Designing a minibinder for a winged helix-turn-helix regulator

The target is a winged helix-turn-helix transcriptional regulator from the Terrabacteria group, possibly just one domain of the protein. Its site is mostly helical and mixes hydrophobic side chains with polar and charged ones.

Target sequence: MDLKLKEIKDAFLLQLYEISKLKMVGYIASFIQGEDAFLLRLYLNNEMNPKQLAEELNITKGRVTALINSLKRKNYINISPNNLDKRSIIISLNDNGKNYLEEKLDVSNKYFDNVFTVLGEEDATNLLNTIKRVLIKIKEASL

The starting design is an 84-residue minibinder that meets the site with two helices.

Starting sequence: MTEQQKKEKFAYMIEFMAALFVVVESLTFIELYKMAAEAGKEDGDKKAQKKYEKLAKKKEKALKQQAKELARSYKEFMEFLEKN

Co-folded model of the target and the binder:
């Protein structure tokens, strides 16, 4: 790799580290792990049993049980019997859980609106076009 | 698209973006840890070298699972867009 490109890559990685320290990045990252990921699965799938949650979240059944207990204490989920399988349960969002998750999604959306407002039309357009070009080059290189 | 479908579209999109951010973060830290381990080796600091090699290995293991989540979230997002 060209020395100039190596310097640019190193600078880019340091900039990604600075971006990783933004509170918004951690806020968005919560949607794929822990309680927020659990709630998001229920939001998108309406009802799930513990086996489905363990599989989709790729966590142990013991971890699913811990999340169920925590979210039940927070009054974010309902637990009901499975009419087709008496030994299993069905888990769904209640209104509190739905409202919590939708508010968090709305805060995330408003943050992106603010970022693009600060960028302005010119910088936002340049960013979009650069990302599109990156995706094309990656696909062409079979990466 | 209904208002509910718009909320669901954003939820799928944010899940995919969160998965992507976590993968990019892990790739970034793996490279930074490898650089720190090499610096420790060059300075003769075996304790620092081993520390950062261990941290890099731990992140590489986490990245494996994070890549699976990224693939699943991407697939779900694309499937939602195709249906709606």
């Amino acid at each position: 790799m060209d020395l100039k490109l190596k310097e640019i890559k190193d600078a880019f990685l340091l900039q990604l580290y600075e971006i990783s320290k933004l509170k918004m990045v951690g806020y968005i990252a919560s949607f794929i792990q822990g309680e927020d990921a659990f709630l998001l699965r229920l939001y998108l799938n309406n009802e799930m049993n513990p086996k489905q949650l363990a599989e989709e979240l790729n966590i142990t059944k013991g971890r699913v049980t811990a999340l169920i207990n925590s979210l039940k204490r927070k009054n974010y989920i309902n637990i009901s019997p499975n009419n087709l399988d008496k030994r299993s349960i069905i888990i769904s969002l209640n209104d509190n859980g739905k409202n919590y998750l939708e508010e968090k999604l709305d805060v995330s959306n408003k943050y992106f609106d603010n970022v693009f407002t600060v960028l302005g039309e010119e910088d936002a357009t340049n960013l979009l076009n650069t990302i599109k070009r990156v995706l094309i080059k990656i696909k062409e290189a079979s990466l | 698209m209904t208002e509910q479908q718009k909320k669901e579209k954003f939820a799928y999109m944010i899940e995919f973006m969160a998965a992507l951010f976590v993968v990019v973060e892990s790739l970034t830290f793996i490279e930074l840890y490898k650089m720190a381990a090499e610096a420790g080796k060059e300075d003769g600091d075996k304790k620092a070298q081993k520390k950062y090699e261990k941290l890099a290995k731990k992140k590489e293991k986490a990245l494996k699972q994070q890549a699976k989540e990224l693939a699943r979230s991407y697939k779900e997002f694309m499937e939602f867009l195709e249906k709606n």

All structures and binding effects here are computed predictions, so experiments might show something different. Each variant is built on the current lead, meaning the best binder so far, and compared with it.

1. Problem: Glutamate 25, on the binder's first helix, only grazes target Ser20. Is a gain, a loss or no change predicted from glutamate 25 to glutamine? Solution: No real change, so the starting design remains the lead. Gln25 and binder Phe21 both settle against target Ser20, but Phe21 leaves target Ile28, and binder Ile14 trades target Leu105 for Phe112. These exchanges may simply cancel.

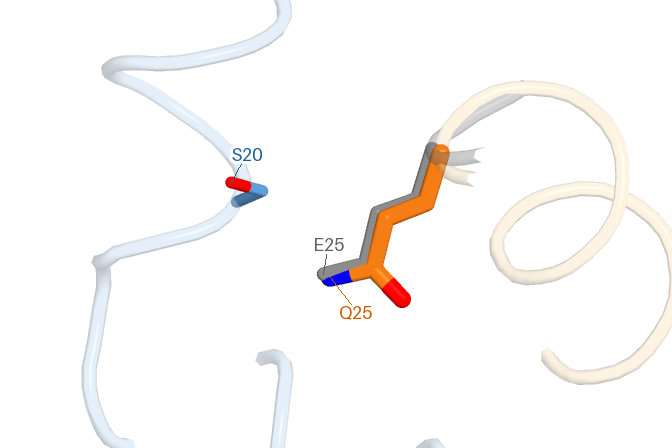
Glutamate 25 to glutamine beside target Ser20, with the old side chain in gray, the new one in orange and the target in blue. These views use one predicted model apiece and draw its polar contacts as dashes; a bond that most other predictions lack is treated as absent in the text.

2. Problem: Arginine 72, on the second helix, hydrogen-bonds to the backbone of target Glu56 and lies near the similarly charged target Arg41. Does predicted binding rise after changing arginine 72 to lysine? Solution: No, it falls, and arginine stays. Lys72 forms a salt bridge with Glu56, but the backbone bond is gone. Elsewhere, contacts shift, with binder Ala18 and Ala19 losing target Ala29 and Ile32, so the cost may not be purely local.

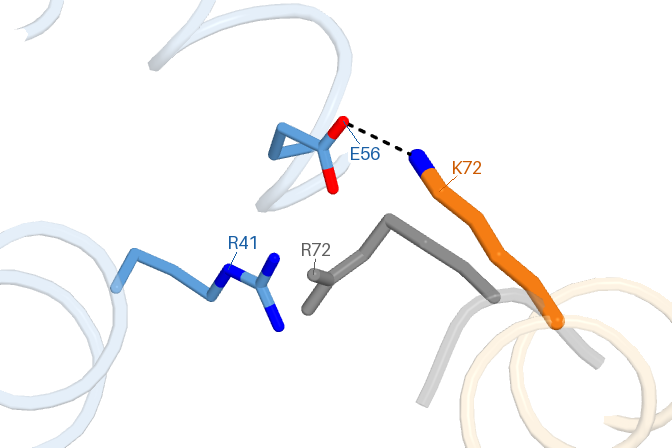
Arginine 72 to lysine, with target Arg41 and Glu56.

3. Problem: Glutamate 76, on the second helix, pairs with target Arg41 but sits close to the negative target Glu56. Is modelled binding up, down or flat after glutamate 76 to aspartate? Solution: Flat, and the lead is unchanged. The shorter Asp76 keeps the salt bridge and avoids the close approach to Glu56, which suggests that this repulsion costs little.

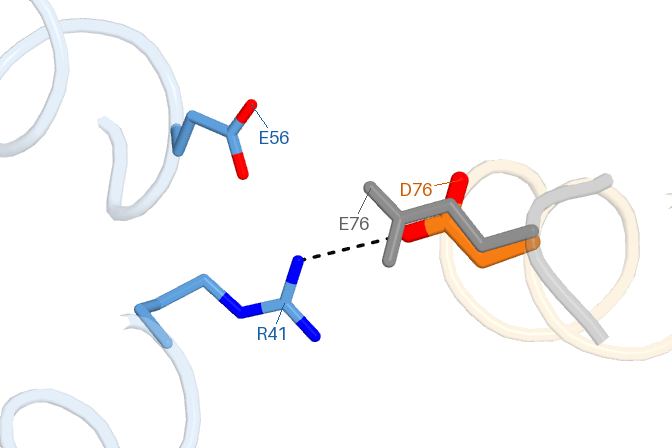
Glutamate 76 to aspartate, with target Arg41 and Glu56.

4. Problem: Glutamate 15, on the first helix, touches target Leu40 and forms a salt bridge with target Arg41. Should we expect a gain, a loss or no change from glutamate 15 to tryptophan? Solution: A predicted gain, and this variant becomes the lead. Trp15 lies against target Leu40, Arg41 and Leu44. Its broad ring probably buries enough nonpolar surface to outweigh the salt bridges to Arg41 lost from both this position and binder Glu76.

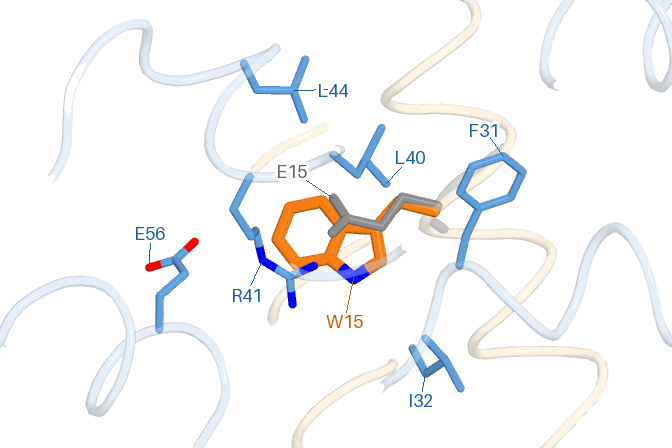
Glutamate 15 to tryptophan, with target residues including Leu40, Arg41 and Leu44.

5. Problem: Alanine 11, on the first helix, rests against target Tyr43. Does computed binding rise after changing alanine 11 to lysine? Solution: No, it falls sharply, and alanine stays. The variant cannot be placed reliably on the target, so there are no new contacts to interpret. A long, charged side chain plausibly has no room where a methyl group fits.

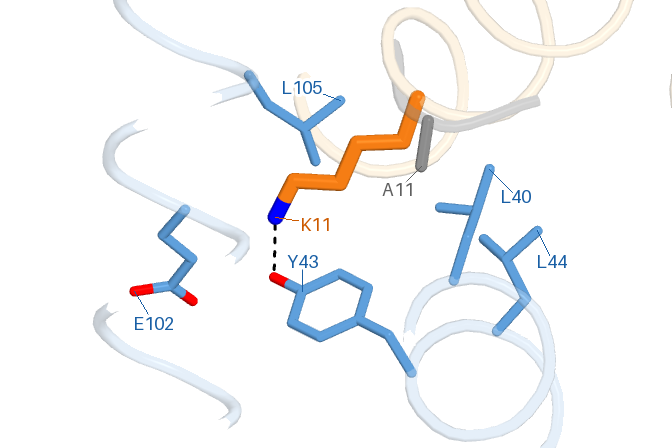
Alanine 11 to lysine, with target Leu40, Tyr43, Leu44, Glu102 and Leu105.

6. Problem: Phenylalanine 29, on the first helix, contacts target Tyr17, while glutamine 65, on the second, hydrogen-bonds to Asn58 in a target loop. Is predicted binding up, down or flat after phenylalanine 29 to tyrosine together with glutamine 65 to lysine? Solution: Flat, and neither is kept. Tyr29 finds no consistent partner, while Lys65 touches Asn58 and bonds to its backbone. The substitutions could each be neutral or could offset one another.

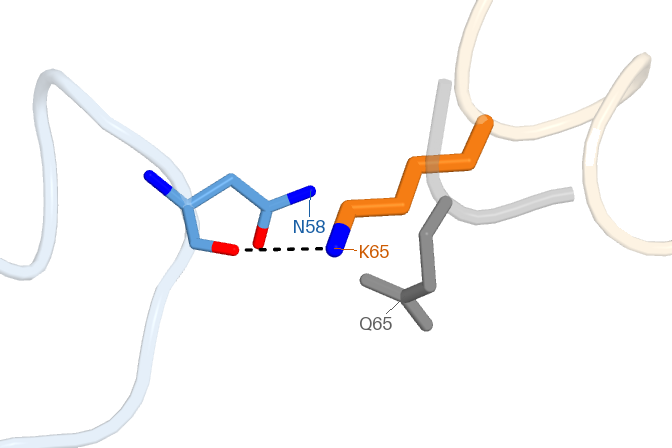
Glutamine 65 to lysine, with target Asn58.

7. Problem: Alanine 18, midway along the first helix, nestles against target Ile28 and Ala29. Is the prediction a gain, a loss or no change for alanine 18 to histidine? Solution: A large loss, so the lead stands. His18 touches target Ile28 and Phe31, but binder Lys7, Ile14 and Leu32 lose packing against target Glu102, Ile28 and Leu14, respectively. A polar ring in this hydrophobic spot may disturb the seating of the whole helix.

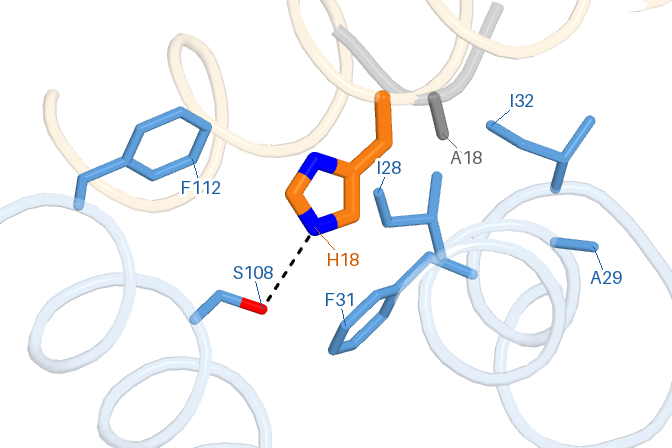
Alanine 18 to histidine, with target residues including Ile28, Ala29 and Phe31.

8. Problem: The current lead's tryptophan 15 covers target Leu40, Arg41 and Leu44. Does modelled binding rise after changing tryptophan 15 to glutamine? Solution: No, it falls, and tryptophan is retained. Gln15 still touches Leu40 and Arg41, and even hydrogen-bonds to the arginine, but it misses Leu44. A polar bond seems a poor replacement for the ring's coverage.

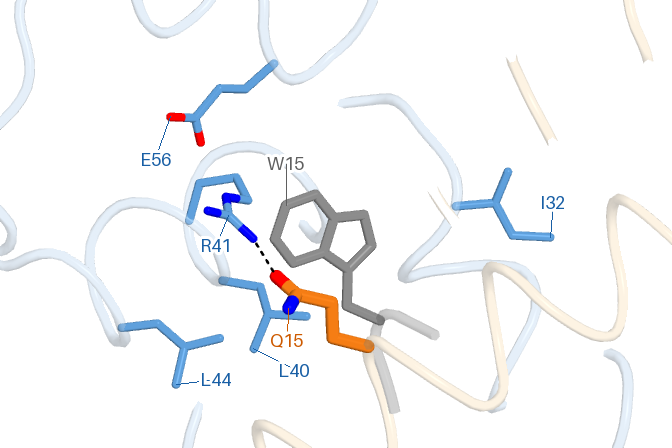
Tryptophan 15 to glutamine, with target residues including Leu40, Arg41 and Leu44.

9. Problem: Binder alanine 18 sits against target Ile28 and Ala29. Is computed binding up, down or flat after alanine 18 to tyrosine? Solution: Down, and the variant is set aside. Tyr18 reaches target Ile28, Phe31 and Ile32 and hydrogen-bonds to target Ser108. However, binder Ile14, Thr28 and Leu32 lose contacts, suggesting that the ring is accommodated at the expense of the rest of the helix.

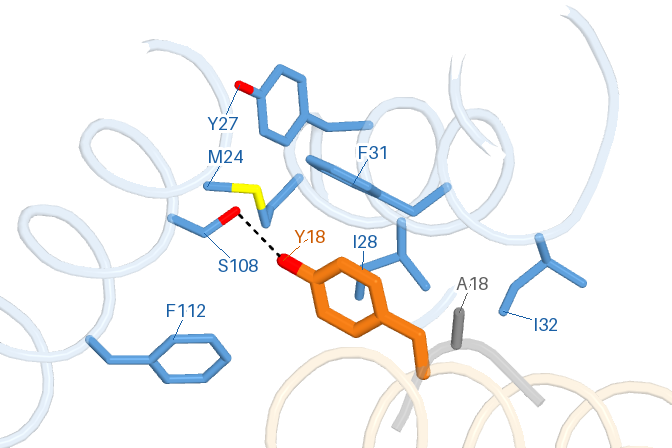
Alanine 18 to tyrosine, with target residues including Ile28, Phe31, Ile32 and Ser108.

10. Problem: Phenylalanine 10, on the first helix, lies across target Leu105, Ser108 and Asn109. Is a gain, a loss or no change predicted from phenylalanine 10 to arginine? Solution: A gain, and Arg10 joins Trp15 in the lead. Of those partners it keeps only Asn109, while binder Ile14 picks up target Ser108 and binder Ala18 picks up target Ile32. Other contacts disappear, so packing offers no clear explanation. Arginine may better suit this partly polar surface, which includes the acidic target Asp106.

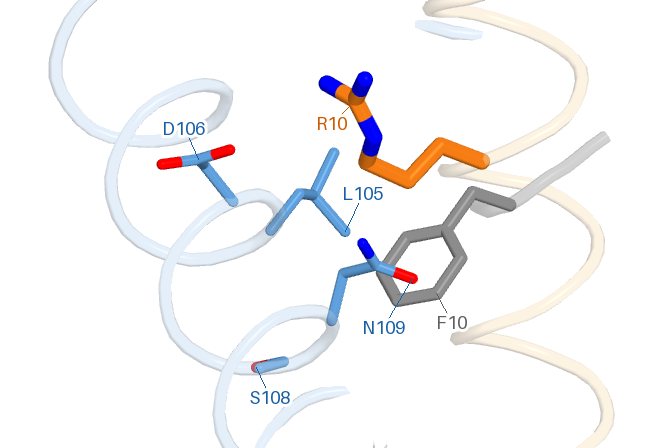
Phenylalanine 10 to arginine, with target Leu105, Asp106, Ser108 and Asn109.

11. Problem: In the current lead, arginine 72 remains near target Arg41 and holds target Glu56 through packing, a salt bridge and a backbone hydrogen bond. Does predicted binding rise after arginine 72 to lysine in this setting? Solution: No, it stays about flat, and arginine remains. Lys72 preserves just the salt bridge, which appears sufficient here. The same substitution is unfavorable in the starting design, so its effect seems to depend on the surrounding interface.

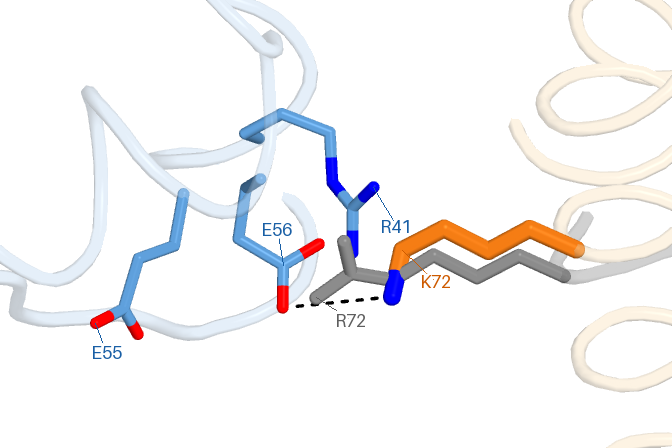
Arginine 72 to lysine, with target Arg41, Glu55 and Glu56.

12. Problem: Binder alanine 18 now touches target Ile28 and Ile32. Is modelled binding up, down or flat after alanine 18 to leucine? Solution: Far down, and alanine stays. No dependable bound arrangement emerges. Leucine is hydrophobic like these neighbors, so polarity cannot explain all the losses at this position. Limited room is the likelier common cause, although the milder penalty for tyrosine shows that size alone does not set the cost.

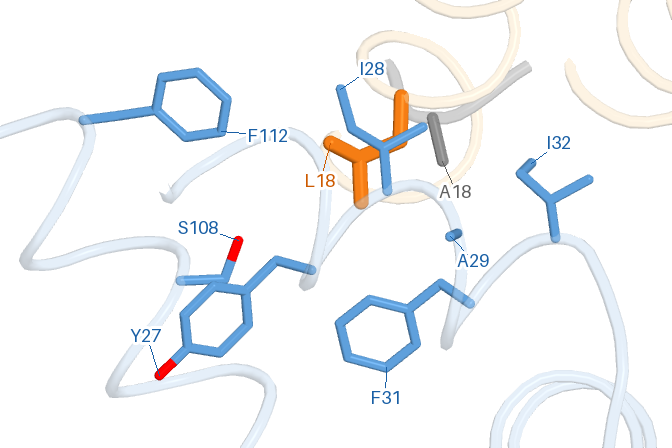
Alanine 18 to leucine, with target residues including Ile28, Phe31 and Ile32.

13. Problem: Binder arginine 72 engages both the side chain and the backbone of target Glu56, close to target Arg41. Should we expect a gain, a loss or no change from arginine 72 to tryptophan? Solution: A predicted loss, so the lead holds. Trp72 leans on Glu56 with neither the salt bridge nor the hydrogen bond. Removing a positive charge near Arg41 apparently does not repay the loss of these polar interactions.

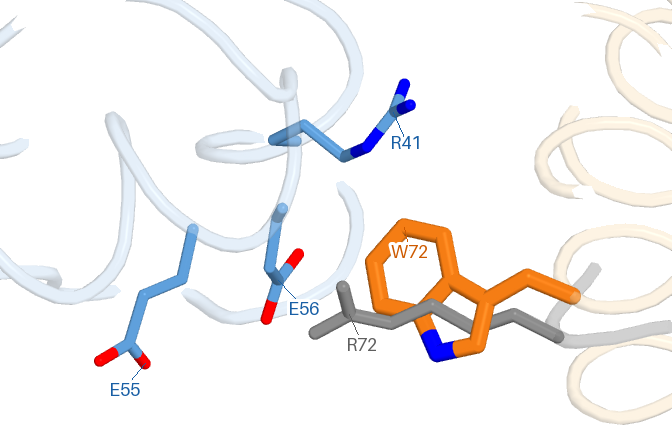
Arginine 72 to tryptophan, with target Arg41, Glu55 and Glu56.

14. Problem: Binder tryptophan 15 still spans target Leu40, Arg41 and Leu44. With Arg10 now in the binder, does computed binding rise after reverting tryptophan 15 to glutamate? Solution: No, it falls, and tryptophan stays. Glu15 touches Leu40 and restores the salt bridge to Arg41 but gives up Leu44, while binder Ala18 loses target Ile32. Broad coverage again seems more valuable here than a polar partner for Arg41.

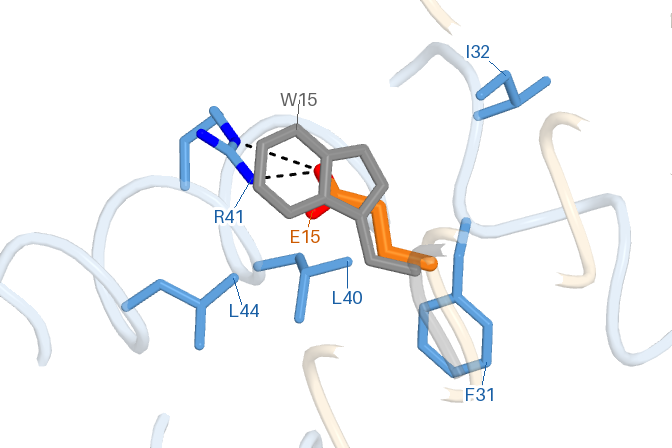
Tryptophan 15 to glutamate, with target residues including Leu40, Arg41 and Leu44.

15. Problem: Tyrosine 12, on the first helix, contacts target Leu44, and binder arginine 72 pairs with target Glu56. Is predicted binding up, down or flat after tyrosine 12 to phenylalanine plus arginine 72 to leucine? Solution: Steeply down, and both are discarded. The modelled complex is too uncertain to read contacts from. Losing the charge at position 72 could contribute, as with tryptophan, but its effect cannot be separated from that of removing the Tyr12 hydroxyl.

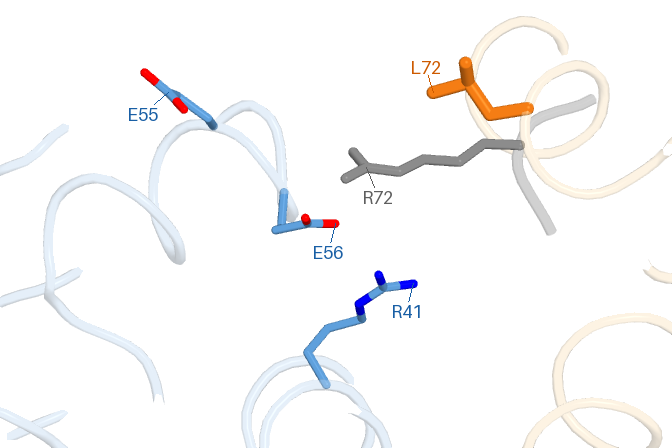
Arginine 72 to leucine, with the variant overlaid on the earlier design's pose beside target Arg41, Glu55 and Glu56.

16. Problem: Alanine 19, on the first helix, just brushes target Ile32. Is the prediction a gain, a loss or no change for alanine 19 to serine? Solution: Essentially no change, and the substitution is not carried forward. Ser19 makes the same marginal contact, so its hydroxyl probably has little to add or disrupt.

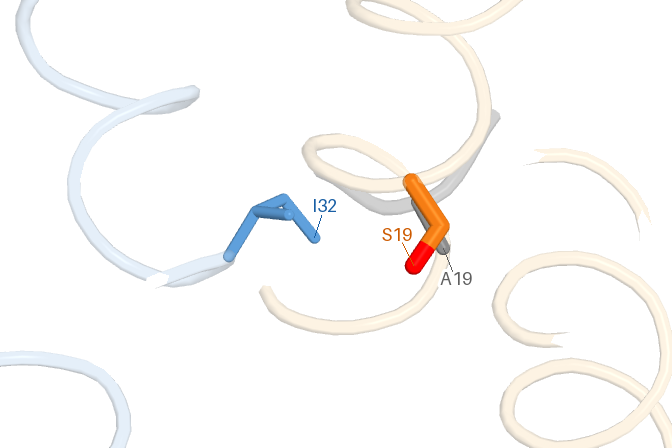
Alanine 19 to serine, with target Ile32.

17. Problem: Glutamate 25 and lysine 34, both on the first helix, have no lasting contact with the target in the current lead. Does modelled binding rise after glutamate 25 to lysine combined with lysine 34 to serine? Solution: Yes, it rises, and both enter the lead. Lys25 rests against target Ser20, while Ser34 remains unengaged. The added contact or the redistributed charge may help, but neither substitution is tested alone, and glutamine at position 25 also reaches Ser20 without a predicted gain.

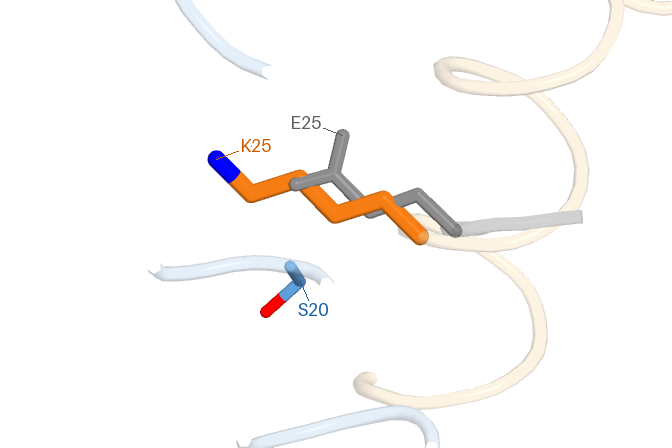
Glutamate 25 to lysine, with target Ser20.

The best design overall is variant 17, which carries phenylalanine 10 to arginine, glutamate 15 to tryptophan, glutamate 25 to lysine and lysine 34 to serine. It is predicted to bind far better than the starting design, and its interface is modelled with confidence.

Final sequence: MTEQQKKEKRAYMIWFMAALFVVVKSLTFIELYSMAAEAGKEDGDKKAQKKYEKLAKKKEKALKQQAKELARSYKEFMEFLEKN

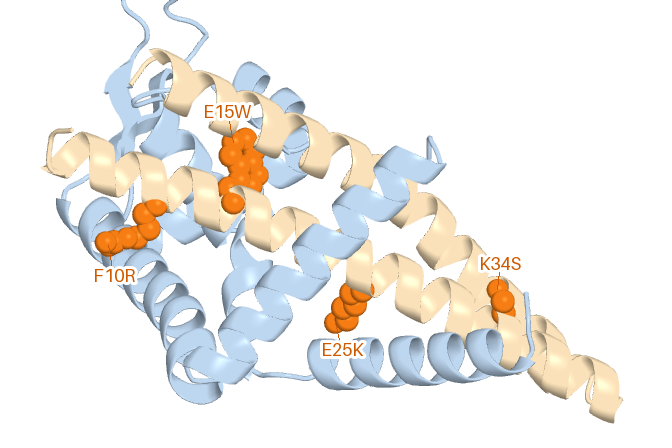
The final complex, with the target in pale blue, the binder in pale orange and the side chains that differ from the start as orange spheres.

So what does this target want? The predictions favor a long first helix with a largely hydrophobic face. Binder Ile14, Met17, Ala18, Phe21 and Val22 cover the patch around target Ile28, Phe31, Ile32 and Phe112, while binder Thr28, Phe29 and Leu32 extend the interface toward target Leu13 and Tyr17. Most of these positions are never varied, so their roles rest on modelled contacts.

The clearest predicted preferences on that helix are for a broad aromatic ring at position 15, where tryptophan beats glutamate and glutamine, and a small side chain at position 18, where alanine beats histidine, tyrosine and leucine. Alanine also does far better than lysine at position 11. Position 10 favors arginine over phenylalanine, and in the final model it forms a salt bridge with target Asp106. Binder Lys25 and Ser34 are supported only as a pair.

On the second helix, the predictions favor a positive side chain at position 72 facing target Glu56, with arginine more dependable than lysine. They argue against replacing that charge with a hydrophobic group, trading Trp15 for a smaller polar residue, or adding bulk at positions 11 and 18, even when the larger side chain makes new contacts of its own.